# Design review: a nanobody against a PadR-family regulator

The nanobody covered a mostly helical surface on a bacterial transcription regulator with a PadR N-terminal domain, where nonpolar side chains lay among charged ones. All structures and binding outcomes here came from computation, and nothing was measured in the laboratory.

Target sequence: MKIENTKAQMRKGVLEYCILSILKDGEAYTSDILKTLKDAKMLVVEGTIYPLLTRLKNAGLLSYRWEESSSGPPRKYYELTETGRLFLKELNSTWSDLQKAVNIVTTTTPKK

Starting nanobody: QVQLVESGGGLVQPGGSLRLSCAASGFTVSDYFMTWVRQAPGKGPEWIATISSKGELAYDDSTKGRFTISRDNAKNTLYLQMTSLKPEDTALYYCAKFPLFISDYDENSDVYRGPGTQVTVSS

Here is the predicted structure of the unmutated complex.
Amino acid sequence: MKIENTKAQMRKGVLEYCILSILKDGEAYTSDILKTLKDAKMLVVEGTIYPLLTRLKNAGLLSYRWEESSSGPPRKYYELTETGRLFLKELNSTWSDLQKAVNIVTTTTPKK
Amino acid sequence: QVQLVESGGGLVQPGGSLRLSCAASGFTVSDYFMTWVRQAPGKGPEWIATISSKGELAYDDSTKGRFTISRDNAKNTLYLQMTSLKPEDTALYYCAKFPLFISDYDENSDVYRGPGTQVTVSS
Repeated sequence: MKIENTKAQMRKGVLEYCILSILKDGEAYTSDILKTLKDAKMLVVEGTIYPLLTRLKNAGLLSYRWEESSSGPPRKYYELTETGRLFLKELNSTWSDLQKAVNIVTTTTPKK
Repeated sequence: QVQLVESGGGLVQPGGSLRLSCAASGFTVSDYFMTWVRQAPGKGPEWIATISSKGELAYDDSTKGRFTISRDNAKNTLYLQMTSLKPEDTALYYCAKFPLFISDYDENSDVYRGPGTQVTVSS
């Protein structure tokens, strides 16, 4: 099994949380979301993000509008809904608890 | 064995009121992010009211001030109080249990939502 597959599986549970967090301060295009994830070394292929954005929209956590581009096809411009902001607040707490639990387990000296 | 069953829908005149109930079994509603969703014919789902596991509330702008979400933990039941109803509120209303991570959500899965109750607002 390649290490890249293992990395993708470890990221699976947090990628949607990252997307919601990117949108907390304002609207963003898909390209802005991808750039932020890439800069943070969350290596995301562009084609894999559209199903996630669609799922989050269909869950009522984000909405979008089309915006014309002077040099290409229209682009989707995403933002959090009120439900999305509330859900993100709860995910922040859940993530903090998970980090603490994982740190305890992975840094605790085993009993002999 | 997660089950959600909505009730309280019906035909009502504009300006009227209804109270919807969502009886849950197989899980504790106060442990989860719970939501009321509506869907009119030919339209996508519209998330209208949400209560977090901690009791914090969110409302869609179109229904804010007219609809109130609440829960009764002893009865394991979610409620939607609707007032000042308009013809635009005509839809199938259902409750949904949100997973902790979105990757577990399947919008077509019966495990995460009930069959709904019809609300029709017409004179």

Initially, the binder's CDR1 and CDR2 loops met the target helix spanning Glu82 to Glu90, framework Trp47 lay against target Asn58 to Gly60, and CDR3 reached target Gly13, Glu16, Arg55 and Leu61. Numbering runs sequentially along each chain and follows no antibody scheme.

## 1. Positions 53, 101 and 103

Changing serine 53 to lysine in CDR2, with phenylalanine 101 to glutamine and serine 103 to glutamine in CDR3, left predicted binding about the same. Hydrogen bonds to target Glu90 and Glu16 disappeared, as did Phe101's contact with target Gly13. The binder shifted and its Tyr105 met Gly13 instead, perhaps compensating. The starting design remained the current lead.

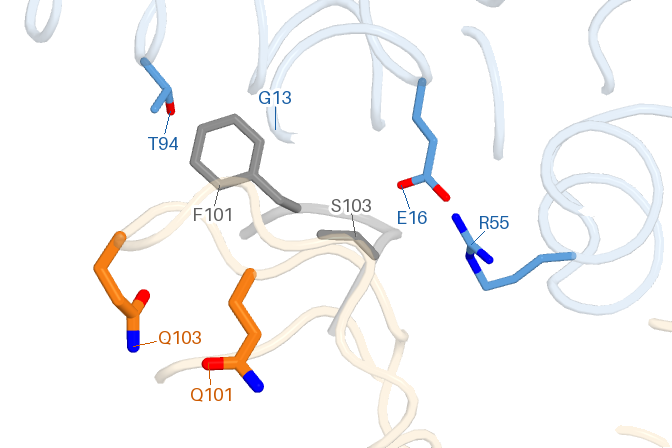
Phenylalanine 101 to glutamine and serine 103 to glutamine, with old side chains gray, new ones orange, and target Gly13, Glu16, Arg55 and Thr94 blue. Here and below, any dashes link polar atoms that lie close in one sampled model; the text follows the consensus of the predictions, so the two can differ.

## 2. Positions 33, 53 and 105

A candidate combining phenylalanine 33 to proline, serine 53 to glycine and tyrosine 105 to serine, one in each CDR, ranked far worse and was dropped. It could not be placed reliably on the target. Losing Phe33's cover over target Leu86, Phe87 and Glu90 may have mattered, and proline and glycine can alter loop shape, but no single cause was isolated.

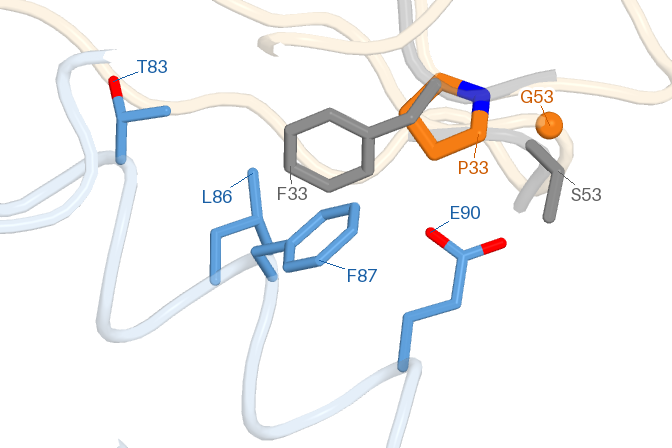
Phenylalanine 33 to proline and serine 53 to glycine, overlaid on the earlier pose beside target Thr83, Leu86, Phe87 and Glu90.

## 3. Position 103

Serine 103 to lysine in CDR3 left predicted affinity essentially unchanged and was not kept. The position lost its backbone hydrogen bond to target Glu16 and found no lasting substitute, again suggesting that this bond contributed little.

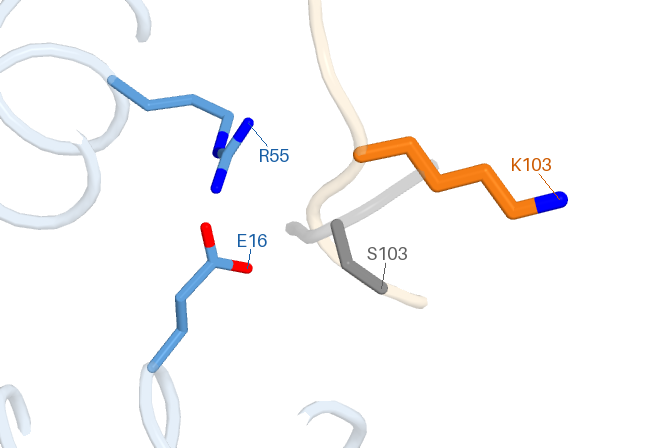
Serine 103 to lysine, with target Glu16 and Arg55.

## 4. Position 57

With leucine 57 to phenylalanine in CDR2, the candidate ranked about level with the current lead, which stayed. Either side chain only grazed target Leu86, so the ring apparently added little. Binder Phe98 lost contact with target Leu61 and Phe87 at no evident cost.

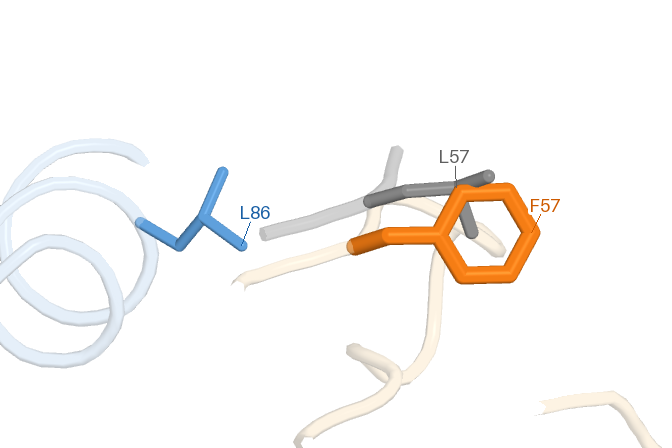
Leucine 57 to phenylalanine beside target Leu86.

## 5. Positions 99, 104 and 105

Proline 99 to valine, aspartate 104 to glutamate and tyrosine 105 to arginine made no real difference to predicted binding and were set aside. In CDR3, Pro99 had only brushed target Phe87, and Tyr105 target Arg55. None of the new residues engaged the target consistently, so little seemed to be gained or lost.

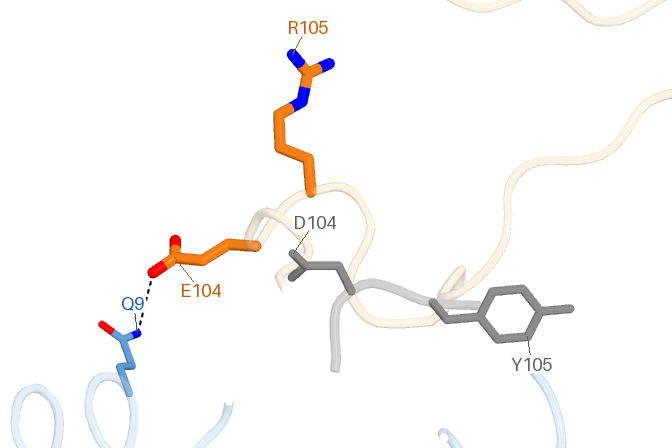
Tyrosine 105 to arginine and aspartate 104 to glutamate with target Gln9, the old binder overlaid on the new pose.

## 6. Position 53

Serine 53 to arginine ranked about the same, leaving the current lead in place. A hydrogen bond to target Glu90 became a salt bridge. The attraction may have been offset by the cost of restraining and partly dehydrating a long, charged side chain.

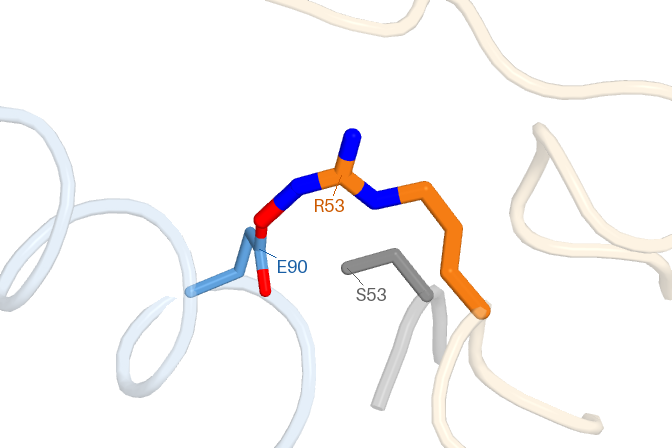
Serine 53 to arginine beside target Glu90.

## 7. Positions 52, 58 and 59

Together, serine 52 to lysine, alanine 58 to leucine and tyrosine 59 to histidine sharply reduced predicted binding and were discarded. No dependable model of the complex emerged. Of these CDR2 residues, only Ala58 had sat closely against the target, at Glu82 and Thr83. Leucine may have crowded that spot, though the other replacements could also have been responsible.

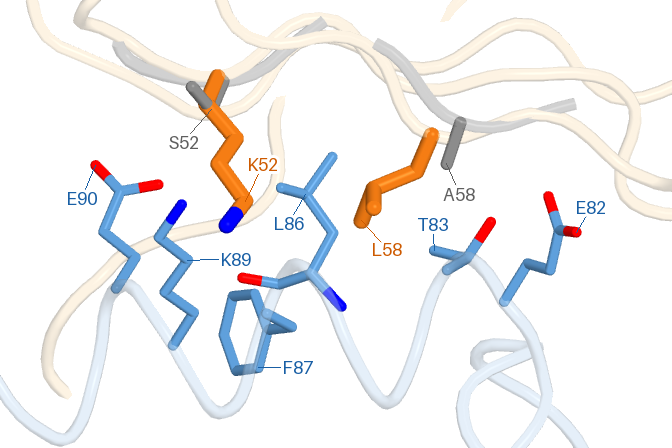
Alanine 58 to leucine and serine 52 to lysine, overlaid on the earlier pose with target Glu82, Thr83, Leu86, Phe87, Lys89 and Glu90.

## 8. Position 33

Phenylalanine 33 to leucine in CDR1 improved predicted binding, and this candidate became the current lead. Leucine kept the ring's contacts with target Leu86, Phe87 and Glu90. Binder Ser53 added a backbone hydrogen bond to Glu90, and binder Phe101 reached target Tyr17 and Thr94, although framework Lys64 lost its salt bridge to target Glu82. A smaller hydrophobic residue may have let the surrounding loops settle more closely.

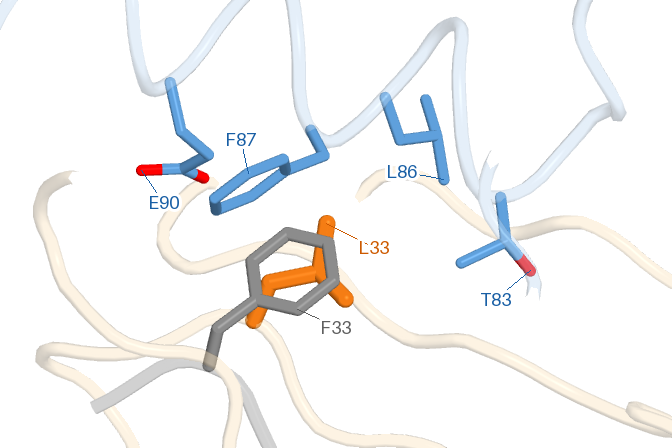
Phenylalanine 33 to leucine, with target Thr83, Leu86, Phe87 and Glu90.

## 9. Position 98

After phenylalanine 98 to tyrosine in CDR3, predicted affinity increased, and the replacement was carried forward. The ring still rested on target Ala59, Leu61, Thr83 and Phe87, while its new hydroxyl hydrogen-bonded to the Ala59 backbone. That bond plausibly outweighed the packing lost between binder Thr50 and target Thr83, and between binder Glu56 and target Leu86.

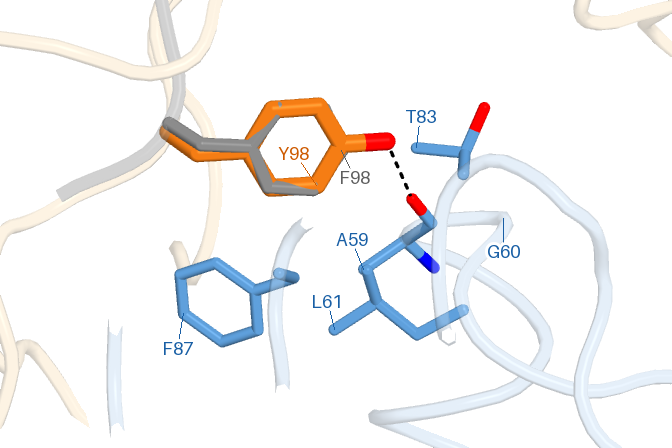
Phenylalanine 98 to tyrosine among target Ala59, Gly60, Leu61, Thr83 and Phe87.

## 10. Positions 100, 104 and 110

The CDR3 combination of leucine 100 to arginine, aspartate 104 to glutamate and aspartate 110 to leucine ranked better and became the current lead. Arg100 made a backbone hydrogen bond to target Thr94, where leucine had no lasting contact, and position 104 stayed unengaged. Asp110 had formed a salt bridge with target Arg55 but lay near the like charge of target Glu16. Leu110 instead nestled against target Arg55 and Ala59.

Trading repulsion for packing may have helped, but no replacement was tested alone. Contacts also changed elsewhere, with binder Trp47 regaining a hydrogen bond to the target's Ala59 backbone.

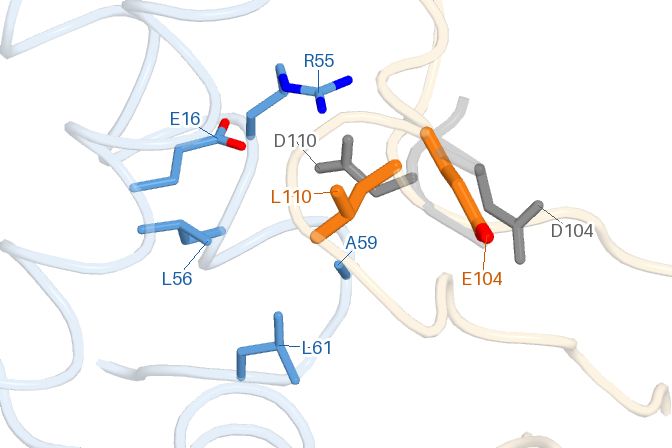
Aspartate 110 to leucine and aspartate 104 to glutamate, with target Glu16, Arg55, Leu56, Ala59 and Leu61.

## 11. Position 107

Glutamate 107 to aspartate in CDR3 left predicted binding about unchanged and was not adopted. The shorter acid kept its charge and stayed peripheral, skimming target Lys12 and Arg55 instead of Gln9 and Arg55. New contacts from binder Ile102 to target Glu16 and Phe87 brought no evident benefit.

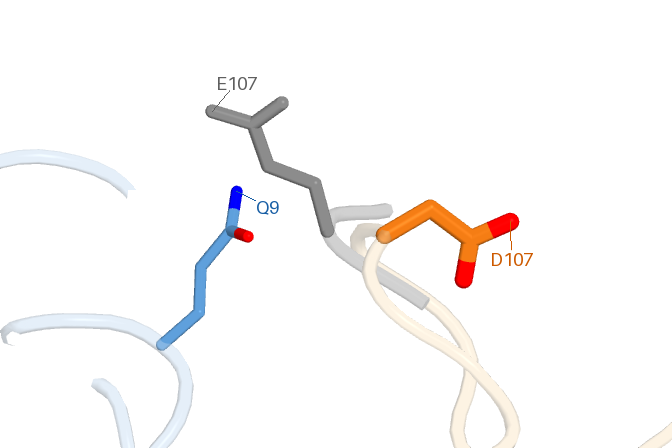
Glutamate 107 to aspartate near target Gln9.

## 12. Position 100

Arginine 100 to tyrosine decreased predicted affinity, so arginine stayed. The backbone hydrogen bond to target Thr94 gave way to glancing contacts with target Glu16, Phe87 and Leu91. The binder shifted, gaining some contacts but separating its Leu33 from target Glu90 and its Pro99 from target Phe87. Accommodating the ring may have disturbed the wider fit.

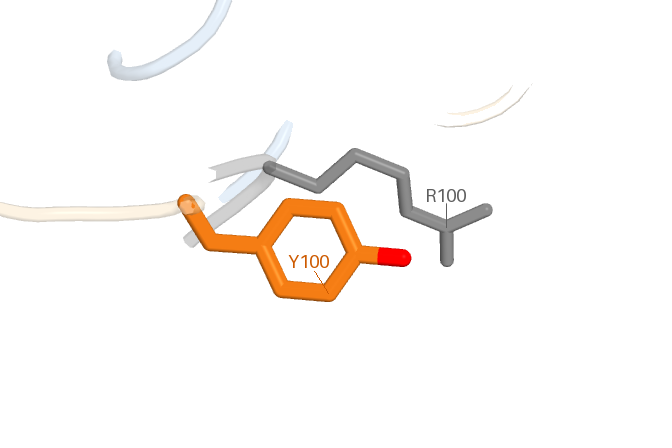
Arginine 100 to tyrosine, with no target residue near enough to be drawn.

## 13. Position 53

With serine 53 to phenylalanine, the candidate ranked worse and was dropped. The backbone hydrogen bond to target Glu90 survived, but the side-chain bond gave way to packing by a nonpolar ring, probably a poorer partner for a carboxylate. CDR3 also lost contacts with target Gly13, Thr94 and Leu98.

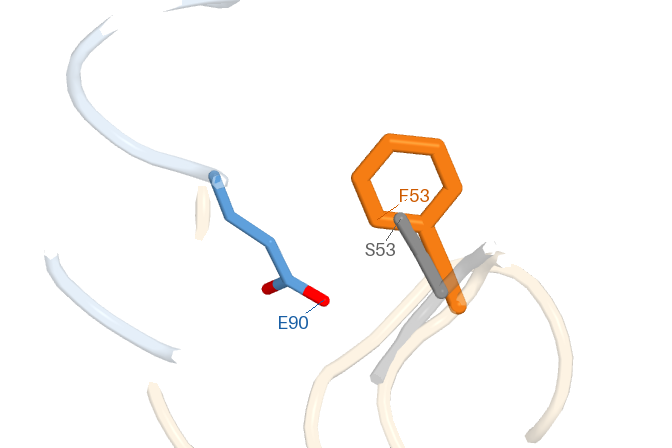
Serine 53 to phenylalanine beside target Glu90.

## 14. Positions 35, 56 and 102

Threonine 35 to leucine, glutamate 56 to phenylalanine and isoleucine 102 to valine, one in each CDR, greatly reduced predicted binding, and none was kept. Position 35 lost its faint contact with target Thr83. Phe56 still met target Leu86 but could not retain the salt bridge to target Lys89. Val102 touched target Gly13, Tyr17 and Leu91, whereas isoleucine had covered Gly13 and Val14. The lost charge pair was one plausible cause, but the effects could not be separated.

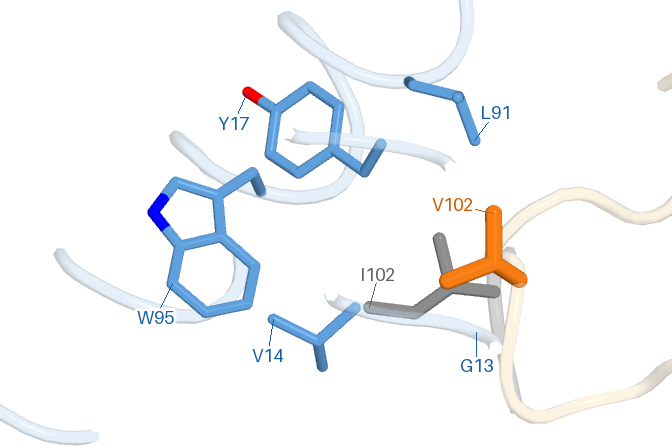
Isoleucine 102 to valine, with target Gly13, Val14, Tyr17, Leu91 and Trp95.

## 15. Position 52

Serine 52 to alanine in CDR2 ranked about even with the current lead, which was retained. Both residues lay at the fringe of target Glu90, suggesting that the hydroxyl was dispensable. Binder Ala58 lost contact with target Glu82 without apparent penalty.

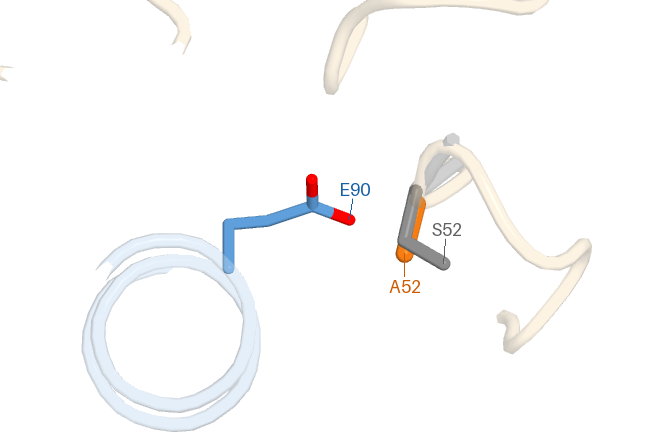
Serine 52 to alanine near target Glu90.

## 16. Position 33

Changing leucine 33 to phenylalanine reduced predicted binding, so leucine stayed. The ring added target Thr83 to its contacts with Leu86, Phe87 and Glu90, but binder Thr50, Ala58 and Phe101 lost packing against target Thr83, Glu82 and Leu98, respectively. As candidate 8 had suggested, extra bulk here seemed to cost contacts elsewhere.

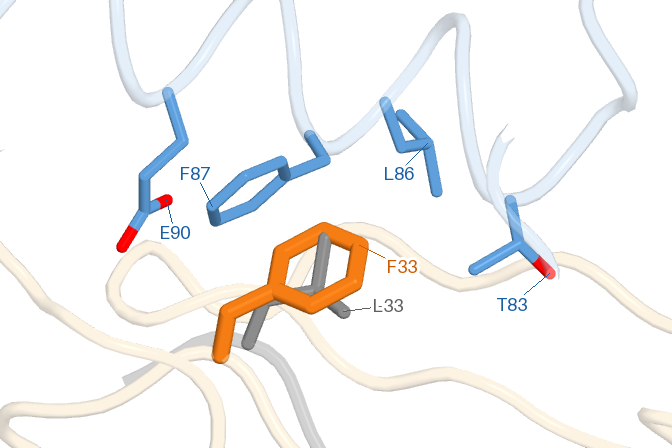
Leucine 33 to phenylalanine, with target Thr83, Leu86, Phe87 and Glu90.

## The resulting design and what the predictions favored

Candidate 10 was the best overall and ranked far better than the start, from which it differed by Leu33, Tyr98, Arg100, Glu104 and Leu110.

Final nanobody: QVQLVESGGGLVQPGGSLRLSCAASGFTVSDYLMTWVRQAPGKGPEWIATISSKGELAYDDSTKGRFTISRDNAKNTLYLQMTSLKPEDTALYYCAKYPRFISEYDENSLVYRGPGTQVTVSS

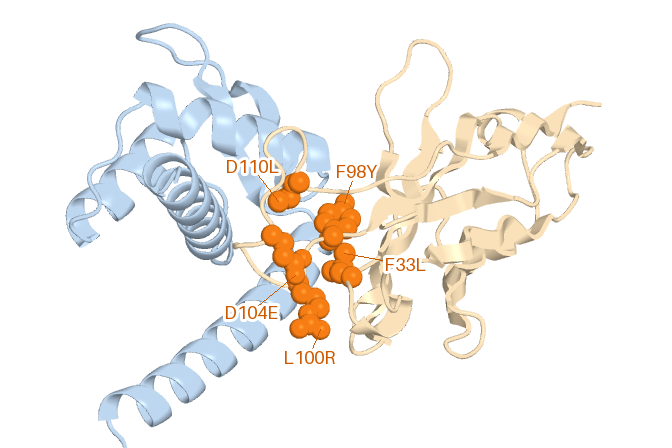
The whole final complex, with the target pale blue, the binder pale orange and side chains that differ from the start as orange spheres.

The clearest predicted preferences were for leucine at binder position 33, over target Leu86 and Phe87, and tyrosine at 98, pairing aromatic packing with a hydrogen bond to the target's Ala59 backbone. Opposite target Glu90, the predictions favored a hydrogen-bond donor at 53, with serine sufficient. Arg100 and nonpolar Leu110 were favored only as a group with Glu104.

The modelled interface also rested on binder Trp47 over target Asn58 to Gly60, the Thr50 hydroxyl at target Thr83, and acidic Glu56 beside target Lys89. Hydrophobic Phe101 covered target Thr94 and Leu98, and Ile102 covered target Gly13 and Val14. None of these binder residues was varied alone.

The predictions argued against phenylalanine at 33 or 53 and tyrosine at 100. Proline at 33, bulk at 58 and loss of the acid at 56 were suspect, though only from combined replacements. Single replacements at peripheral positions 52, 57, 103 and 107 offered no predicted gain.